A helical minibinder against the IPT/TIG domain of unc-3

The target was the IPT/TIG domain of unc-3, a transcription factor from Caenorhabditis elegans.

Target sequence: PVIKALFPSEGWIQGGTQVVLIGENFFEGLQVAFGTASPNWGESVQLISPHAIRVTTPPKHSAGPVDVTLQYKSKTYSRGTPLRFSY

The site lay across several strands and their adjoining loops. The strands presented the nonpolar side chains of F7, V20, I22, I48 and A52, along with the polar K4, Q18, S49 and R54. The loops added P8, S9, E10 and H51.

Starting design: HHRRVSRREAERAIREAKRRHRRVIRNAERHLRRARGASRRFLRATIAMHRTKIAKAVRLLDKIAPKLSANQFFTILQLILNALRNAERIVRAQ

Computed backbone of the complex, before any changes:
Amino acid sequence: PVIKALFPSEGWIQGGTQVVLIGENFFEGLQVAFGTASPNWGESVQLISPHAIRVTTPPKHSAGPVDVTLQYKSKTYSRGTPLRFSY
Amino acid sequence: HHRRVSRREAERAIREAKRRHRRVIRNAERHLRRARGASRRFLRATIAMHRTKIAKAVRLLDKIAPKLSANQFFTILQLILNALRNAERIVRAQ
Repeated sequence: PVIKALFPSEGWIQGGTQVVLIGENFFEGLQVAFGTASPNWGESVQLISPHAIRVTTPPKHSAGPVDVTLQYKSKTYSRGTPLRFSY
Repeated sequence: HHRRVSRREAERAIREAKRRHRRVIRNAERHLRRARGASRRFLRATIAMHRTKIAKAVRLLDKIAPKLSANQFFTILQLILNALRNAERIVRAQ
């Protein structure tokens, strides 16, 4: 799986922003990480199709950009330039 | 339960999203000419967002549209248009 775009790319530090990931080879069970510092797991992950995921941003303790990555069973998928979401 | 989106329906929806996108940019540019301080910074950021990130999302949706059901296509488009609607509200408040 690879993320090609995410939208919106900015949202509330408190979380709760619905974000769509557009990409390729998405599958059921993928987790979405917003940065590495807990709390970082996206909530309410929904596979729309193999090309799109809807996910809700978690809250953060501080503002700033974070890398958005996909994970499955401890494997992190990161290809190309990382896409970022700004709190 | 899923109906496929016709090519014409997808093209029409994308054209409408592109028109709304251009309108938000034009409105932001008009306000930018008169804006100072924090408002100017915000309008500049809004223009940049619309020119790059929303346009990319719409182009990618257009590319994958043949592989989506009608529900899938319009769900994704609605998420993109919701962000445009939010930007329009913010520009109008300036």

This 94-residue minibinder met the site with its second and third helices. Each step below tested a variant of the parent, meaning the best design up to that point, and every edit was in the binder. All structures and outcomes were computed rather than measured, each effect coming from a comparison of predicted interfaces.

1. Introducing I76K brought a steep decline in predicted binding. In the parent, I76 on helix 3 rested against the target's I48 and A52, whereas the variant could not be placed on the target with confidence. A charged lysine was probably a poor partner for that nonpolar patch, and the starting design remained the parent.

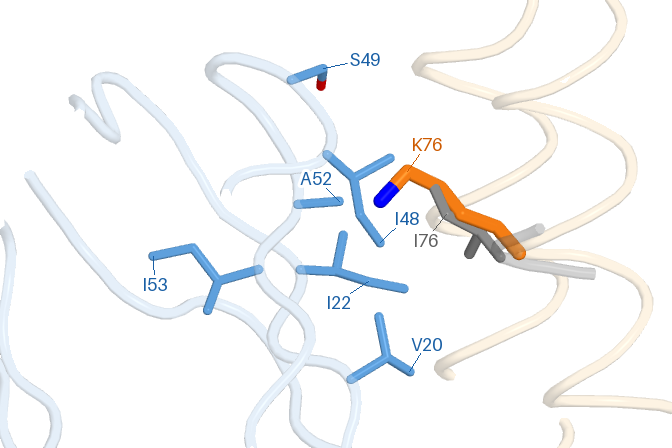
The I76K variant laid onto the earlier design's pose, with the old side chain in gray, the new one in orange, and target residues including V20, I48 and A52 in blue. Here and below, any dashes link polar atoms that lie close in one sampled model; the discussion ignores those that don't recur across predictions.

2. Once Q72S was made, binding was expected to decrease relative to the parent. The glutamine, on helix 3, had both leaned on the target's I48 and hydrogen-bonded to its backbone. With serine, no reliable bound arrangement emerged. So small and polar a side chain may have been unable to cover I48, and the edit was dropped.

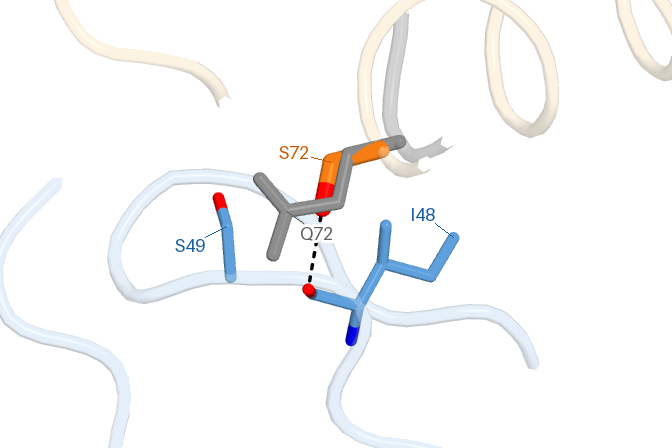
Q72S beside target residues I48 and S49.

3. Following K56Y, the binder was predicted to hold the target about as tightly as the parent did. The tyrosine, on helix 2, kept the lysine's contact with target A5 but gave up its hydrogen bond to the backbone of target K4. That bond appeared dispensable, at least with a ring in its place. The parent kept its lysine.

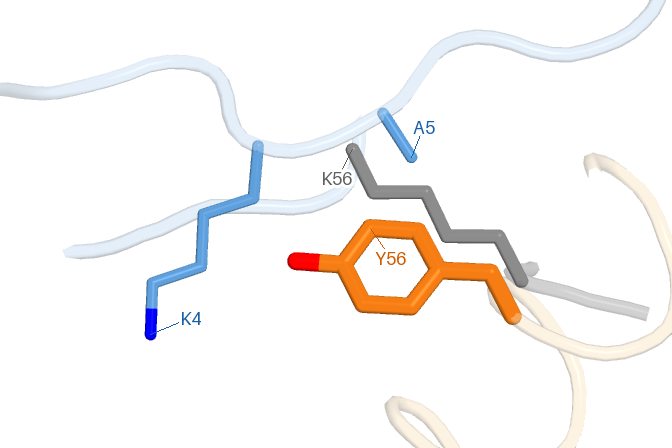
K56Y with target residues K4 and A5.

4. With I54H, the design ranked far above the parent in predicted binding. Histidine lay against the target's F7 just as isoleucine had, but the neighboring part of helix 2 became more engaged: binder M49 met target P8 and E10, and binder H50 reached F7. A flat, partly polar ring may have suited this border between an aromatic side chain and a polar loop. The variant became the parent.

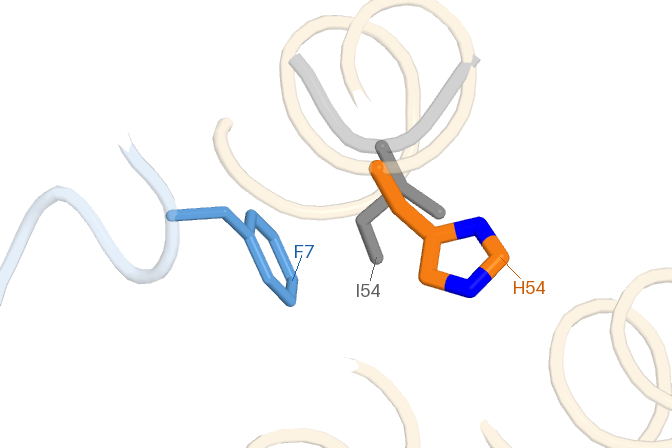
I54H next to target residue F7.

5. For K56R together with L79R, the predicted outcome was a large loss of affinity. Binder K56 had bonded to the backbone of target K4 and touched A5, while L79 on helix 3 had covered the target's Q18, V20 and R54. The variant had no dependable placement. An arginine at 79 could have been repelled by target R54, but the two edits were not separated, and neither was kept.

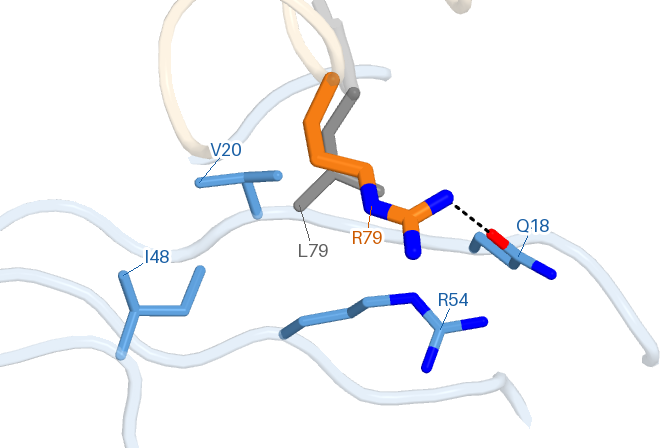
L79R among target residues Q18, V20, I48 and R54.

6. Introducing L79V and I90R, both on helix 3, gave an improvement in modelled binding. Valine retained the leucine's contacts with target Q18, V20 and R54 and added V19. Binder position 90, previously without a steady partner, now formed a salt bridge to target E10. Elsewhere, binder H54 gained contact with target P8 and a hydrogen bond to the S9 backbone, and binder I76 reached target V20. In exchange, binder M49 left target P8, and binder H50 and K53 left target F7. Closer seating and charge pairing were both plausible causes, and the edits were carried forward together.

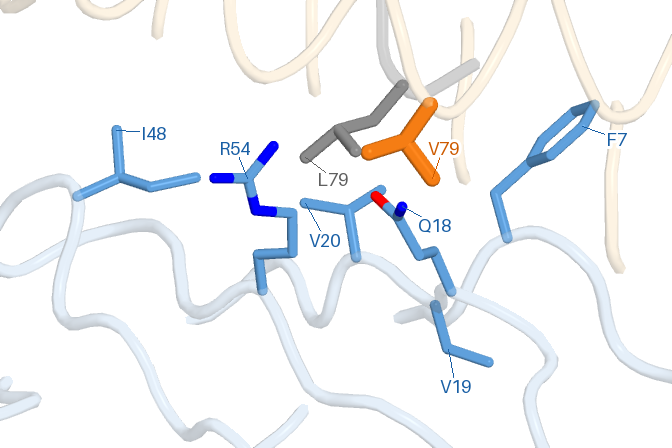
L79V with target residues including Q18, V19, V20 and R54.

7. Once V79F was in place, binding was expected to fall below that of the new parent. Phenylalanine still touched the target's Q18, V20 and R54 but missed V19, and binder I76 lost target V20. The larger side chain may have propped helix 3 away from the strands, undoing contacts gained in the previous step. Valine stayed.

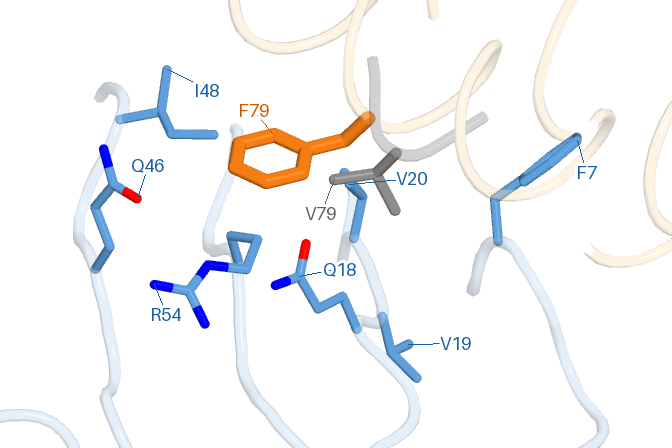
V79F with target residues including Q18, V19, V20 and R54.

8. Following R15E and A48R, predicted binding was about as tight as the parent's. Binder position 15 on helix 1 and position 48 on helix 2 made no lasting contact with the target before or after, which probably explained why the changes in charge mattered so little. Neither edit was retained.

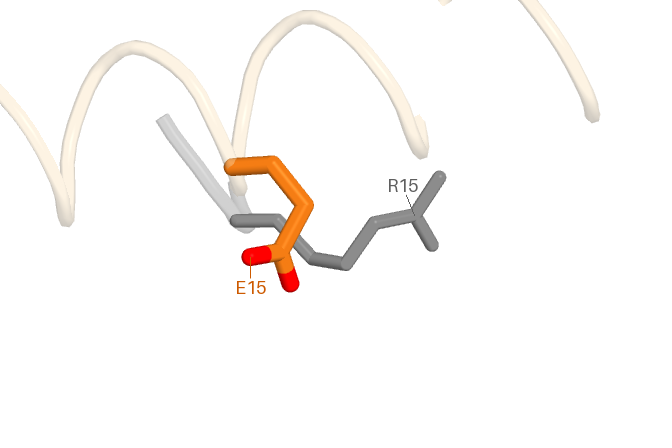
R15E, with no target residue near enough to be drawn.

9. With A83L, the design was predicted to rank far below the parent as a binder. Alanine on helix 3 sat against the target's F7 and P8. Leucine touched the same pair, but binder V79, one turn away, lost target Q18 and V19. There seemed to be too little room for leucine without disturbing the adjacent packing, so alanine remained.

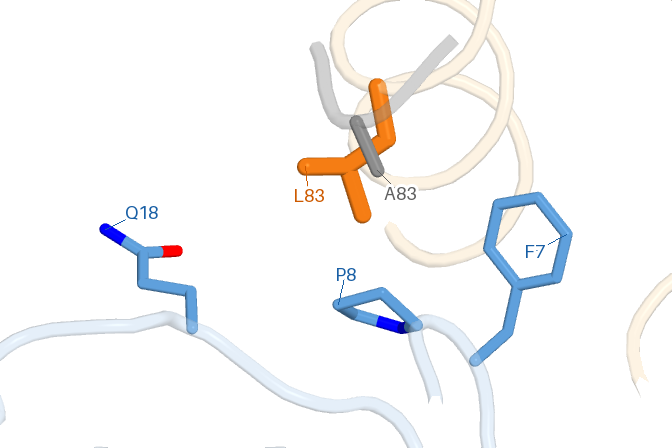
A83L near target residues F7, P8 and Q18.

10. For Q72V, the prediction was essentially no change in affinity. Valine could not make the glutamine's hydrogen bond, yet it stayed against target I48 and also touched S49. Binder L68 gained contact with target H51, while binder K56 lost its bond to target K4. Compact nonpolar packing apparently made up for the missing bonds, as serine had not done in an earlier parent. Glutamine was kept.

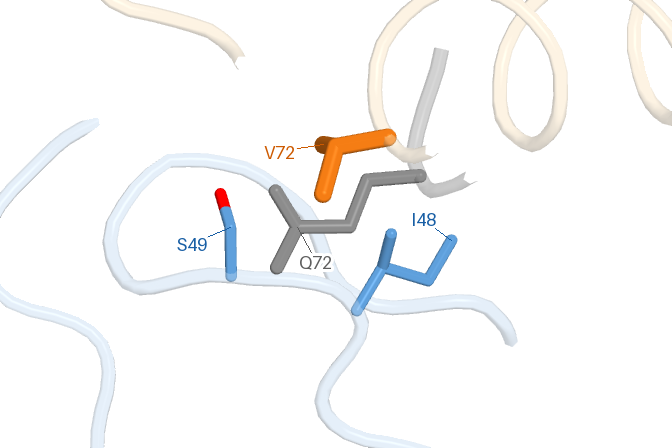
Q72V beside target residues I48 and S49.

11. Introducing Q72F produced a sharp decline in computed binding. The ring touched target I48 without the backbone hydrogen bond, and binder T75 lost its own contact with I48, although binder H54 gained a hydrogen bond to target S9. Since valine had managed without the glutamine's bond, the likelier cause was bulk that crowded this end of helix 3. The edit was discarded.

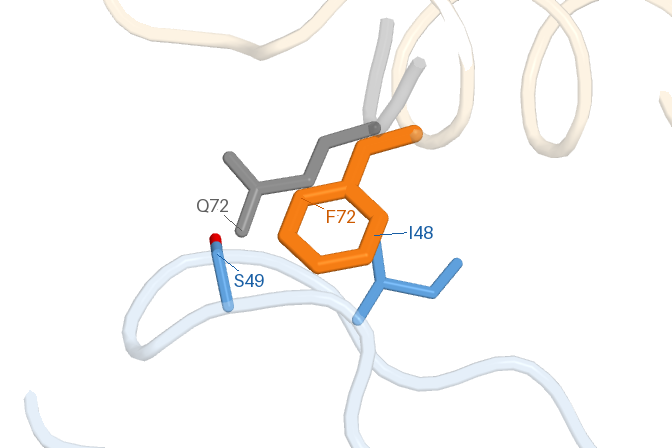
Q72F beside target residues I48 and S49.

12. Once A83G was made, binding was expected to weaken relative to the parent. Glycine only grazed the target's F7 and P8. Binder H54 lost its hold on target P8 and the S9 backbone, and binder L84 parted from F7. New contacts from binder H50 to target F7 and from binder K56 to target A5 evidently did not compensate. Taken with step 9, this suggested a space about the size of a methyl group, and alanine stayed.

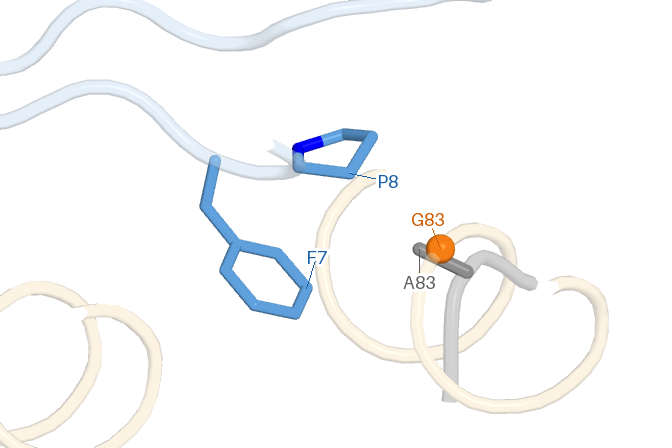
A83G near target residues F7 and P8.

13. Following L68S and I80P, the binder was predicted to bind far less tightly. In the parent, the loop residue L68 merely brushed target S49, while I80 on helix 3 pressed against target F7. The variant's position on the target was uncertain. Proline lacks the backbone hydrogen that a helix uses for bonding, which made it the stronger suspect, though it was not tested alone. Both edits were dropped.

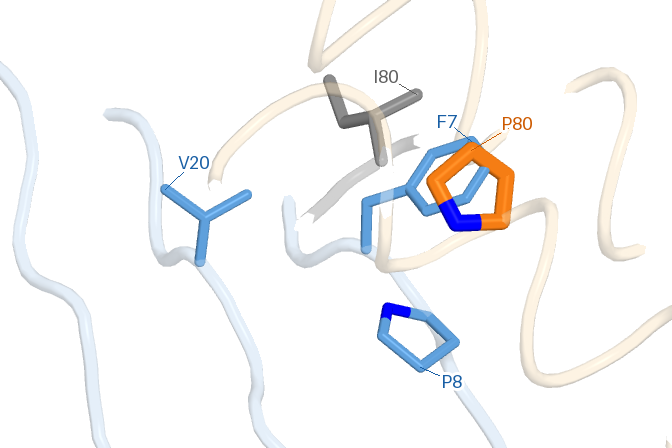
I80P, with the variant laid onto the earlier design's pose, near target residues F7, P8 and V20.

14. With L60D, predicted binding fell far below the parent's. Leucine on helix 2 had lain against the target's K4 and I22, and aspartate kept only I22. Farther off, binder H54 lost target P8 and the bond to the S9 backbone, and binder L84 lost target F7. No salt bridge to K4 appeared, and a short, charged side chain beside a nonpolar one probably unsettled the interface. Leucine was retained.

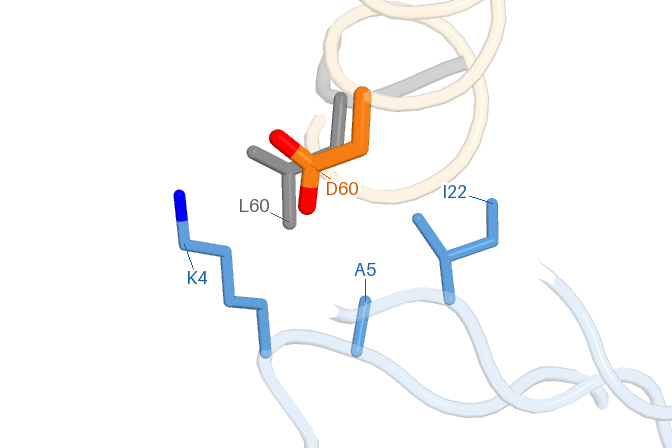
L60D with target residues K4, A5 and I22.

15. For L84I, the computed result was a loss of affinity. Both side chains reached from helix 3 to the target's F7, and no other contact changed, so the contacts did not explain the difference. The parent stood.

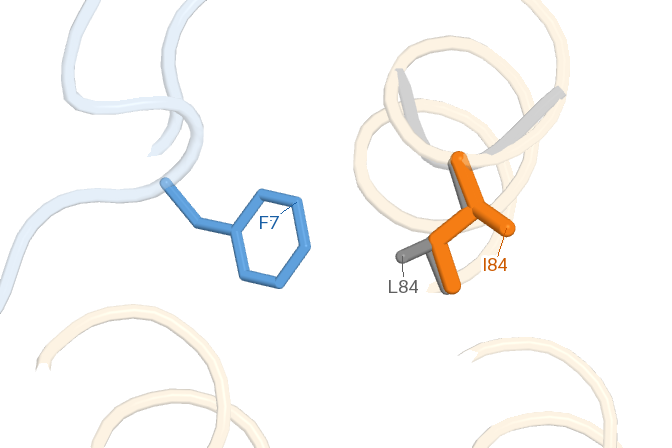
L84I next to target residue F7.

16. Introducing V58A gave no appreciable shift in predicted binding. Valine on helix 2 had touched the target's F7, whereas alanine made no steady contact, and binder L60 also lost target I22. Neither contact seemed to have contributed much, and the edit was not carried forward.

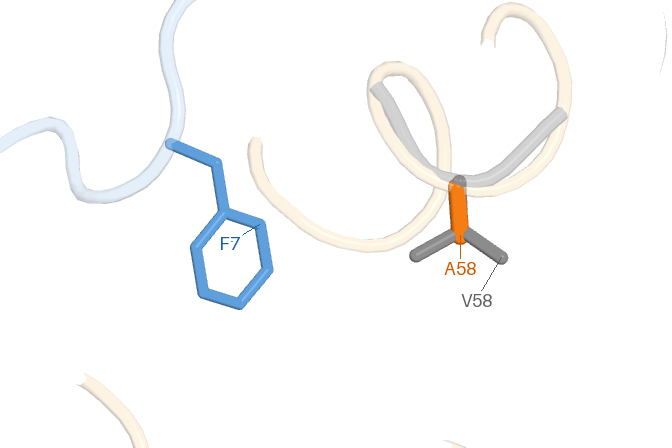
V58A next to target residue F7.

17. Once V58L was in place, binding was expected to increase greatly over the parent's. Leucine kept the contact with target F7, binder I80 gained target V20, and binder L60 again lost target I22. The longer side chain may have filled space beside F7 that valine only bordered, which would also explain why trimming valine had cost so little. This variant became the parent.

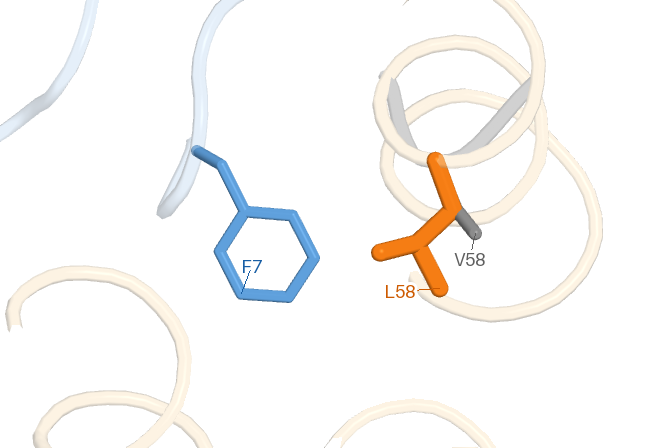
V58L next to target residue F7.

18. Following M49R and Q72L, the binder was expected to hold the target much more weakly. Binder M49 on helix 2 had rested on target S9 and E10, and binder Q72 had both covered target I48 and bonded to its backbone. No trustworthy complex was obtained, so there was no evidence that arginine paired with E10, and the loss could not be assigned to either edit. Neither was kept.

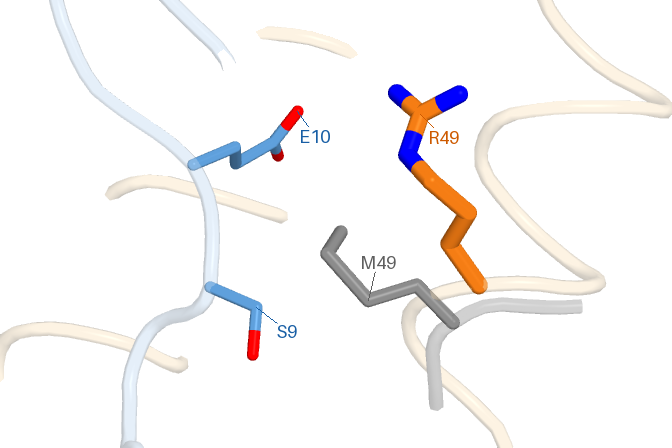
M49R, with the variant laid onto the earlier design's pose, near target residues S9 and E10.

The best design overall was that of step 17, carrying I54H, V58L, L79V and I90R. It ranked far above the start in predicted binding, and its interface was modelled with confidence.

Final design: HHRRVSRREAERAIREAKRRHRRVIRNAERHLRRARGASRRFLRATIAMHRTKHAKALRLLDKIAPKLSANQFFTILQVILNALRNAERRVRAQ

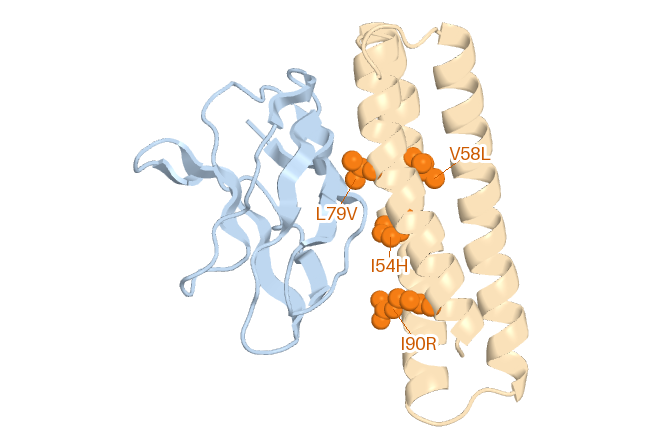
The whole final complex, with the target in pale blue, the binder in pale orange, and side chains that differ from the start as orange spheres.

The predictions favored a binder that closely surrounded the target's F7, using H54, A57 and L58 from helix 2 and I80, A83 and L84 from helix 3. Shape mattered within this cluster: leucine was preferred at binder positions 58 and 84, and alanine at 83 outperformed both a larger and a smaller residue. Histidine suited position 54, where it could touch target F7 and P8 while bonding to the S9 backbone.

Across the rest of the site, the predictions favored nonpolar side chains at binder positions 60, against target K4, and 76, against target V20, I48 and A52. Position 72 accepted glutamine or valine beside target I48. A compact valine at 79, over target V20, and an arginine at 90, paired with target E10, were favored in combination. The changes to avoid were charged residues such as aspartate at 60 or lysine at 76, phenylalanine at 72 or 79, and serine at 72. Arginine at 79 and proline at 80 also looked unfavorable, though each was seen only alongside another edit.